Side chains at the interface of a minibinder and a phosphopantetheinyl transferase

The starting design is a 78-residue minibinder that lays two helices against its target, a 4'-phosphopantetheinyl transferase domain-containing protein from Microbacteriaceae. Every structure and binding outcome described here comes from computational prediction, not from measurement.

The target sequence, which may be one domain of the protein: MRTGDLLLRRGAAVDGRAMLRTLVAELAAVAPEDVRIVARCPDCGGEHGRPVVMAPDAATEVRVSLAHSGDITVAAALVGGSVGVDAEQRTPGESTAMTDAGDSAPAPHTADELRQWTRIEAVLKADGRGLRVDPATVVFEQTDDLLLAAVPGDPRRYLVRDAHLGDDLFVTVALER

The starting binder: RPKSPEEIYVELMLEASRRFFKTSDNVRGYREYLLKQTEERMGDRELREELLEALRRATTPEEIIRALEDFYREHFGR

Predicted starting complex, target first:
């Protein structure tokens, strides 16, 4: 899936960095084997932090994000700004079954809650400060057909979009505007 | 002596959880958030699985906080 300077890709549970290298190579018009991505945690120094493109120079402005949900991996790459992606599995038929509590219709509030949380997580990934930001402080504003988000201490504003990558998955991307 | 990545993340999770529950009662959403953070950020498999199991059993803010406190005390002490 491609929207402007954004690429999104769904895959099975494989090396997510390999998926990111492919997207970065496509956006930056470089060979995938030349793309180097590191993921250093700024808090502990471990290899599980936010992925950053380090090489080649032609690709270092590409920002990337990775999400896992069960056996599914979603990768995002964006030219020109910070990006965050989150994904949550849903069981398409069972979302309606969760409303069999006797009152009727499918439980849209459960799906709405999961979708809202997926949005919060995408924004926090784009922000990049991790657990140091309280998820309850993420603010959303709907204007026309645009959903915008802000986080205290981050001067950036994020465009938040739902992405369709299958009926079994909620996917949200947050893009620096 | 430097803290392990796991100890650092549990401290952050505990601080974040205490802050979150001062202003929010969305226990289910927050627990799912912690489960994902634990899966993504805890490198040690045995510690990760133990914490995941404890968080899955927690259904209240107090139970989440206690699960994190008990886990921290048991594995990192002091």

On the binder's first helix, Y9 and L12 lean on target L131, L12 also meets target D43, R19 lies against target D134, and F20 rests on target W117 and A136. On the second helix, Y30 touches target W117, while Y33 sits among target W117, E121, L124, L131 and P135. Salt bridges join binder K36 to target D86, E88 and E121, binder E40 to target K125, and binder R41 to target D43.

All mutations are in the binder. Each variant is built from the best design so far, called the template, and is compared with it. At first, the template is the starting design.

What happens with L12→R/Y33→F, given that L12 touches target D43 and L131 and Y33 nestles in the patch around target W117? Predicted binding is reduced, and the variant cannot be placed reliably on the target. Arginine brings a charge beside a nonpolar leucine, and phenylalanine lacks the hydroxyl that might suit target E121. Either could be responsible.

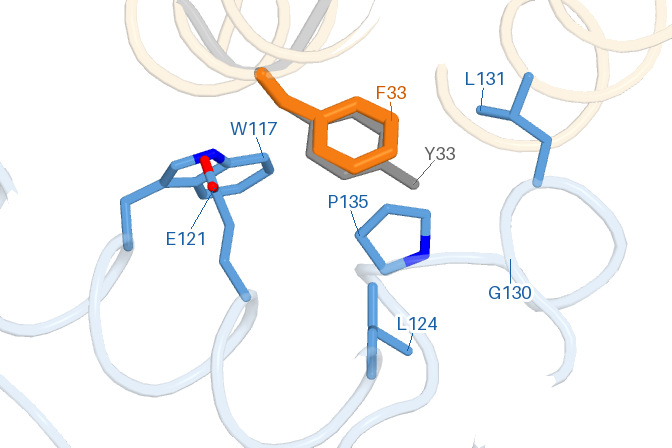
Y33→F is overlaid on the template's pose near target W117, E121 and L131, with the old side chain in gray, the new one in orange and target residues in blue. Only one of the repeated predictions is pictured each time, with dashes for its possible hydrogen bonds; the description keeps to bonds found in a majority of the models.

How does the charge reversal R28→E fare, when this second-helix arginine only grazes target T110 and E113? The variant is expected to be a weaker binder. Its position on the target is uncertain, but a carboxylate near target E113 would plausibly be repelled where arginine is attracted. Charges can act on each other without close packing.

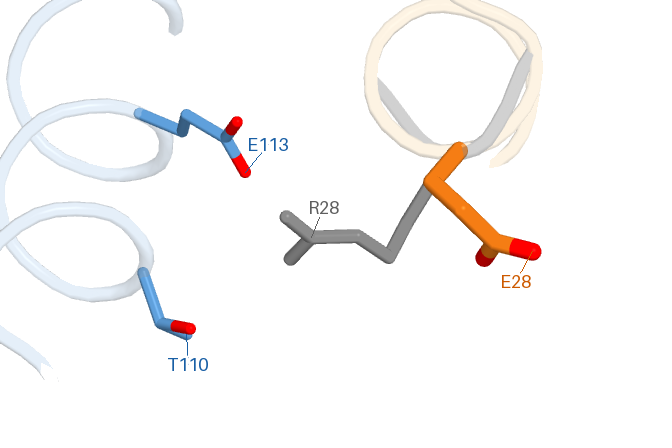
R28→E is shown on the template's pose beside target T110 and E113.

What about K36→E/R41→Y, which replaces the lysine paired with target D86, E88 and E121 and the arginine paired with target D43? The pair reduces predicted binding, and no dependable arrangement emerges. Pointing a glutamate into an acidic cluster is a likely cost, although the tyrosine may contribute too.

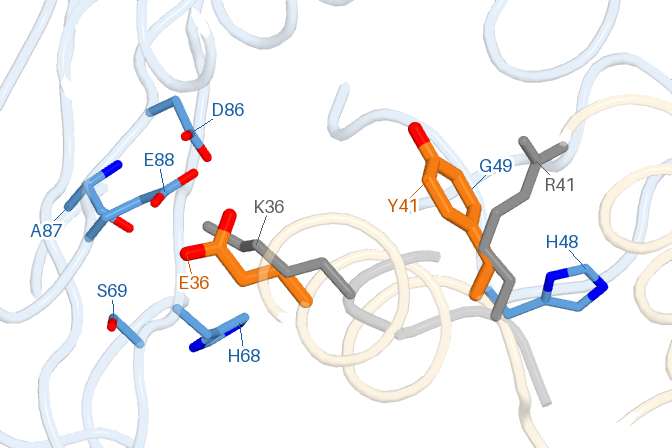
K36→E/R41→Y appears with target H48, H68, D86 and E88.

Does R28→H suit the spot where arginine lightly brushes target T110 and E113? A weaker binder is expected here as well, with no clear placement. Histidine is shorter than arginine and mostly neutral. Taken with the glutamate result, this suggests that the position benefits from a long, positive side chain, and that merely avoiding a negative charge is not enough.

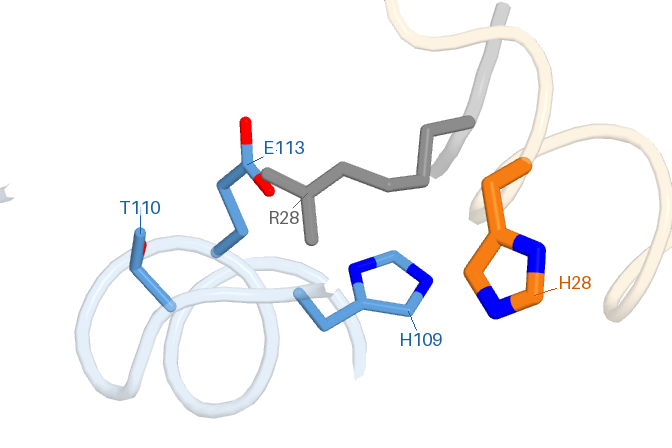
R28→H is drawn next to target H109, T110 and E113.

What does T23→V do on the first helix, where threonine makes only glancing contact with target D134 and A136? Predicted binding is reduced, so the starting design remains the template. The modelled complex is too uncertain to explain why. Valine has nearly the shape of threonine but trades a hydroxyl for a methyl group, so polarity may be useful at this edge.

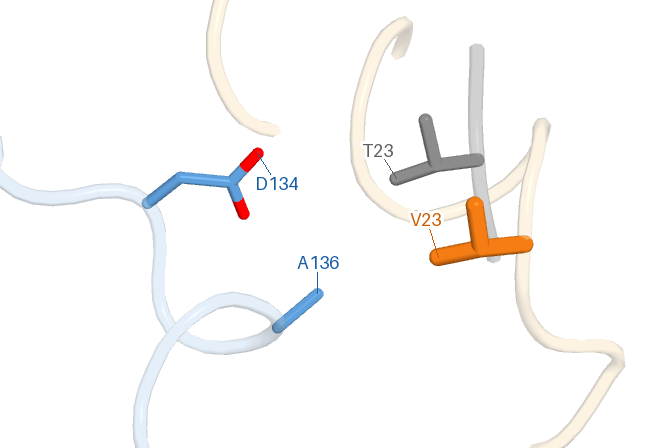
T23→V is seen alongside target D134 and A136.

How does Y33→F/Q37→H compare, altering both the tyrosine in the target's W117 patch and a glutamine that rests on target L131? This variant is expected to be a weaker binder, and its contacts cannot be assigned with confidence. Both variants containing Y33→F fare worse, which hints that the hydroxyl matters. That mutation never appears alone, however, so its partners could account for the losses.

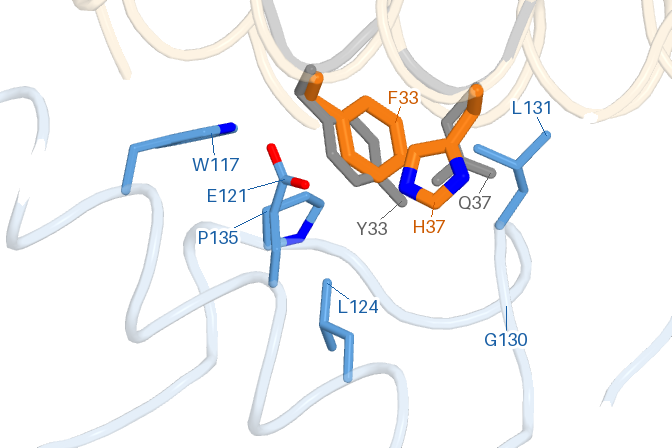
Y33→F/Q37→H is superimposed on the template's pose among target W117, E121, L124, L131 and P135.

What follows from R41→Q, which puts a neutral amide in place of the arginine that pairs with target D43 and lies against target L131? Predicted binding is greatly improved, and this variant becomes the template. Q41 sits against target H48 and hydrogen-bonds to it, while binder I8 gains contact with target D43. The shorter side chain may let this end of the binder settle against the target loop. A salt bridge in a model does not guarantee that its residue is the best choice.

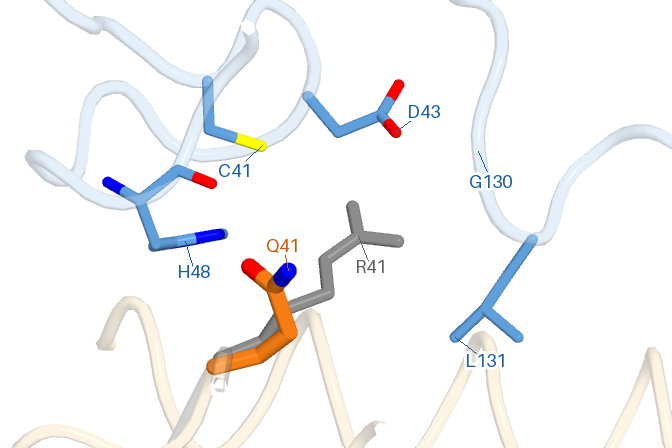
R41→Q is shown with target D43, H48 and L131.

What is the effect of G29→E, at a second-helix glycine that scarcely reaches target W117? The result is expected to be a much weaker binder, and it has no well-defined position on the target. Glycine may leave the room that the helix needs to approach the tryptophan. Glutamate would add bulk there, along with a negative charge near target E113.

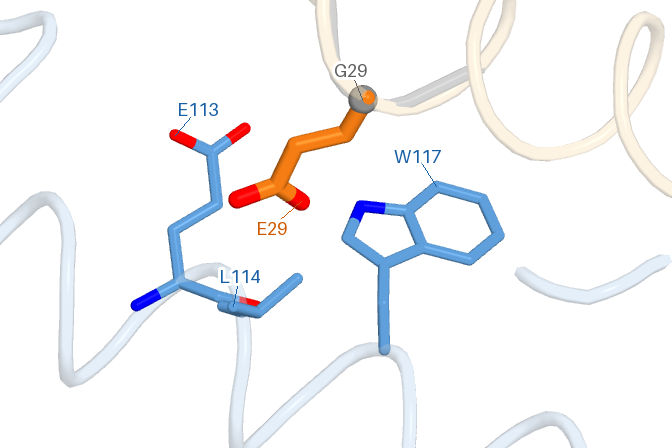
G29→E is laid onto the template's pose by target E113, L114 and W117.

How does Q41→Y fare, putting an aromatic ring where glutamine hydrogen-bonds to target H48? Predicted binding is sharply reduced. Tyrosine lies against target H48 and G49 but makes no hydrogen bond. Elsewhere, binder I8, R19 and F20 lose contact with target D43, D134 and P135, respectively. The rigid ring probably fits this loop poorly and disturbs the seating of the first helix.

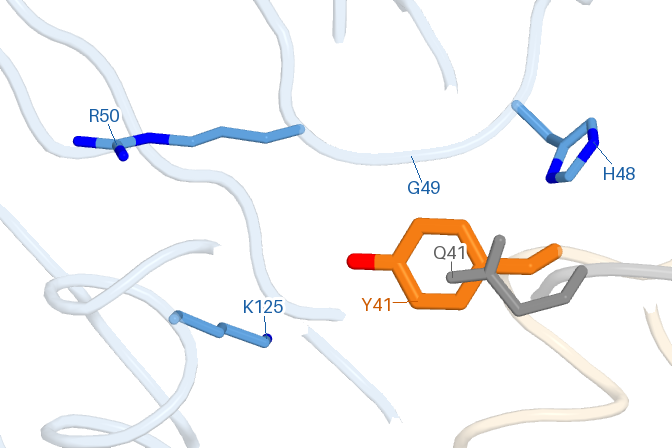
Q41→Y appears beside target H48, G49, R50 and K125.

And R19→Y/Y30→I? In the current template, R19 hydrogen-bonds to the backbone of target L131 and touches target D134, while Y30 rests on target P135. A far weaker binder is expected, and no trustworthy complex is obtained. Tyrosine may be unable to reproduce arginine's bond to the backbone, and isoleucine offers the proline no flat ring, but the two effects cannot be separated.

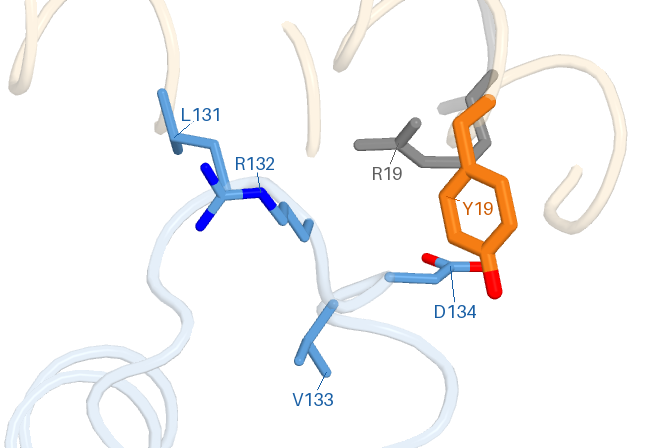
R19→Y is drawn with target L131, R132, V133 and D134.

Does E32→H matter, when this second-helix glutamate has no consistent contact with the target? It improves predicted binding and joins R41→Q in the template. H32 hydrogen-bonds to target E88 and lies against both that residue and target W117. Binder Y33 gains contact with target L124, although binder I8 loses target D43 and binder F20 loses target W117 and P135. The likely benefit is that a hydrogen-bonding ring replaces a negative charge facing an acidic surface.

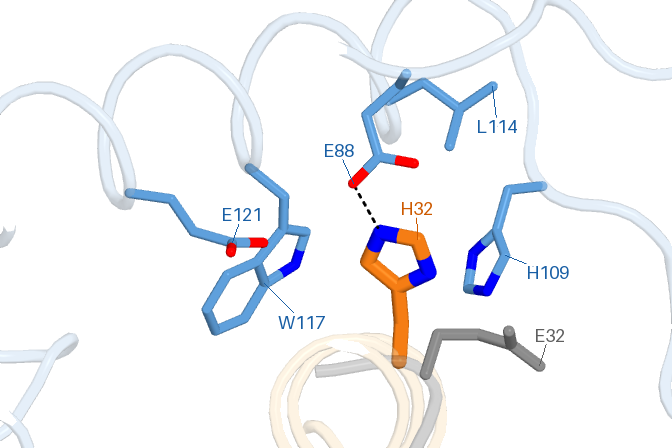
E32→H is shown among target E88, H109, L114, W117 and E121.

What comes of Y9→L/Y30→F, which replaces one tyrosine lying on target H48 and L131 and another lying on target P135? The variant is expected to be a stronger binder, and both mutations are carried forward. L9 only skims target L131, while F30 keeps the contact with the target proline. The contacts do not explain the gain, and neither mutation can take the credit alone. Position 30 can evidently do without its hydroxyl in this setting.

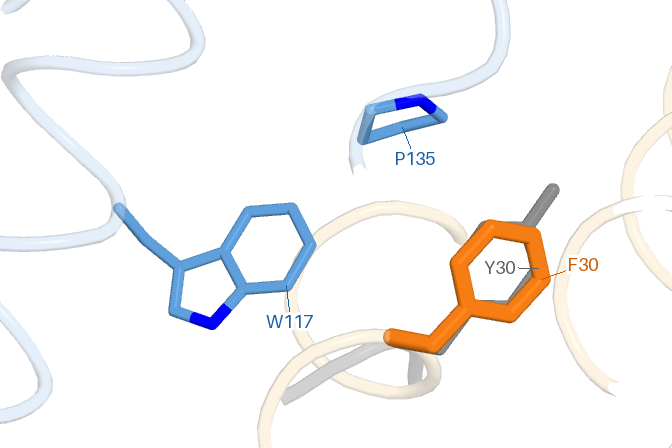
Y30→F is seen next to target W117 and P135.

How does F20→I perform, given that the phenylalanine once more rests on target W117 and A136 in this template? Predicted binding is reduced. I20 touches target D134 instead. Binder A16 gains contact with target L131, and binder E40 meets target H68 and hydrogen-bonds to its backbone. Against that, binder P5 and L12 part from target C44 and D43, and Q41 loses its hydrogen bond to target H48. A smaller, aliphatic side chain probably cannot reach the tryptophan as the ring does.

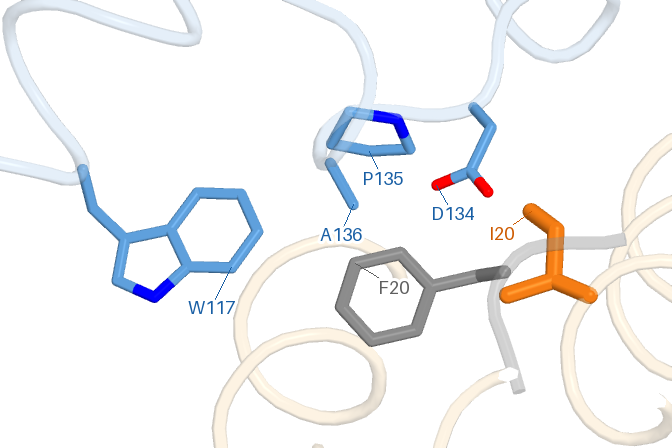
F20→I appears with target W117, D134, P135 and A136.

What happens with F20→L/F30→V, which exchanges the ring on target W117 and A136 and the ring on target P135 for aliphatic groups? This is expected to be a much weaker binder. L20 lies on target P135 and A136, V30 hardly reaches target W117, and the binder shifts. Its L9 and Q37 now touch target L131, and its K36 hydrogen-bonds to the backbone of target H68. However, binder R19 loses its bond to target L131, and binder I8 and Y33 leave target C44 and L124. The share of each mutation is unknown, but the result fits a preference for aromatic rings at these positions.

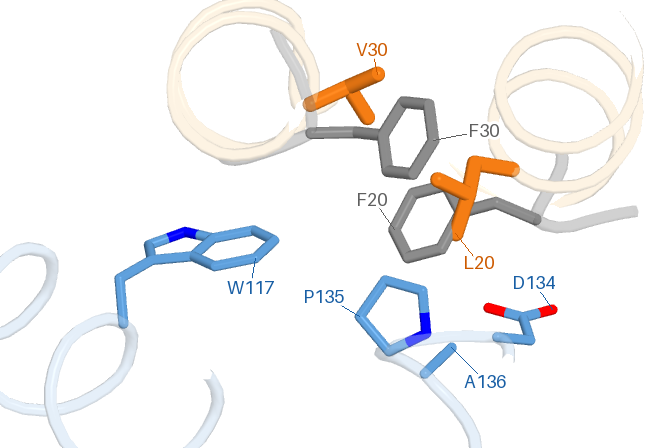
F20→L/F30→V is drawn against target W117, D134, P135 and A136.

What does Q41→R do now, returning the starting residue to the place where glutamine hydrogen-bonds to target H48? Predicted binding is essentially unchanged, and the template keeps Q41. Arginine forms its salt bridge with target D43 and this time also touches and hydrogen-bonds to target H48, while binder Q37 gains contact with target L131. The mutations adopted in between may allow either side chain to engage the histidine. The large advantage of glutamine seen earlier thus appears to depend on the surrounding sequence.

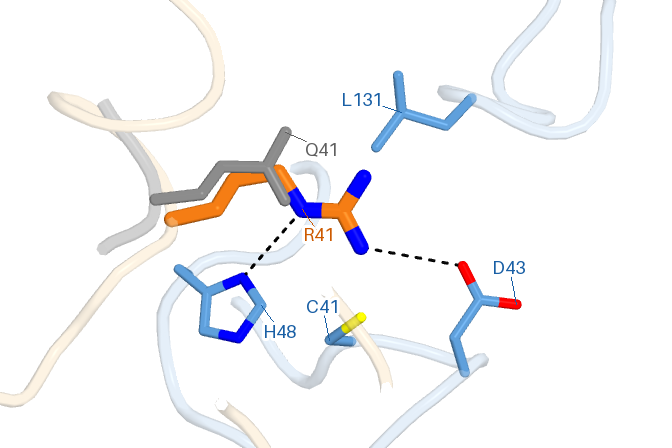
Q41→R is shown near target C41, D43, H48 and L131.

Does A16→S make a difference, adding a hydroxyl to a first-helix alanine that just brushes target L131? It leaves predicted binding about the same, and the template keeps alanine. Serine makes only faint contact with target L131 and P135, so it is probably small enough to fit without adding a useful interaction.

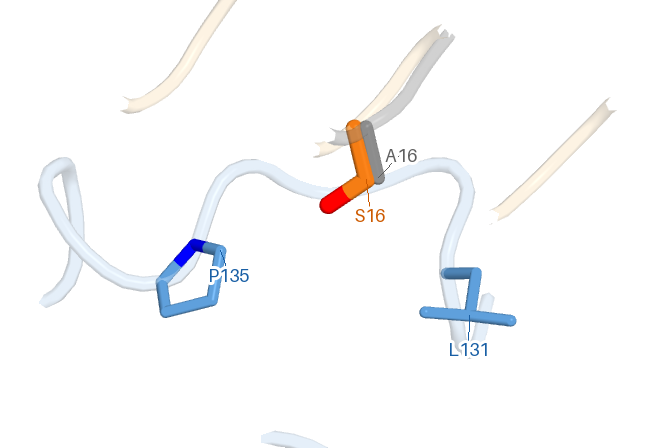
A16→S is seen beside target L131 and P135.

The best design overall carries Y9→L/Y30→F/E32→H/R41→Q. It is expected to be a much stronger binder than the starting design, and its interface is predicted with confidence.

Its sequence: RPKSPEEILVELMLEASRRFFKTSDNVRGFRHYLLKQTEEQMGDRELREELLEALRRATTPEEIIRALEDFYREHFGR

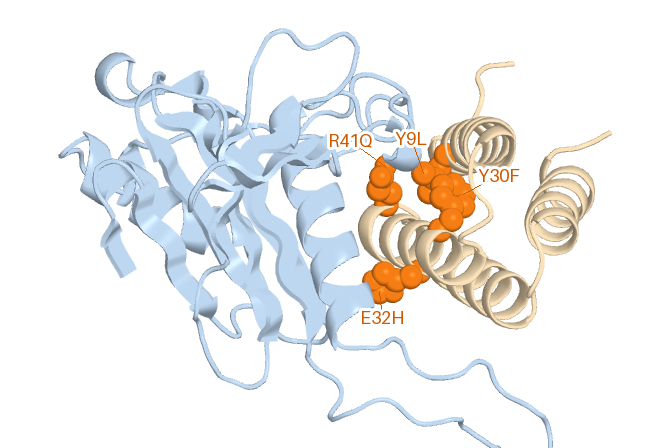
The whole final complex shows the target in pale blue and the binder in pale orange, with side chains that differ from the start as orange spheres.

The predictions favor a binder that covers the target's W117, L131 and P135 region with aromatic rings at positions 20, 30 and 33. Phenylalanine serves at the first two, and tyrosine is the safer choice at the third. Leucine at position 9 is favored in combination with F30. Along the first helix, the best model has P5, I8 and L12 against the target's D43 and C44 loop, and R19 hydrogen-bonded to the backbone of target L131.

Toward the target's acidic surface, the predictions favor positive or hydrogen-bonding side chains. Binder K36 pairs with target D86, E88 and E121, and binder H32 bonds to target E88. In the best model, binder R28 forms a salt bridge with target E113 and bonds to the backbone of target A107 and P108. Position 41 does best with a flexible polar residue that can hydrogen-bond to target H48.

In the binder, the predictions argue against glutamate at 28, 29, 32 and probably 36, and against histidine at 28, valine at 23 and tyrosine at 41. They also disfavor giving up the ring at 20 and, on the evidence of paired mutations only, the ring at 30.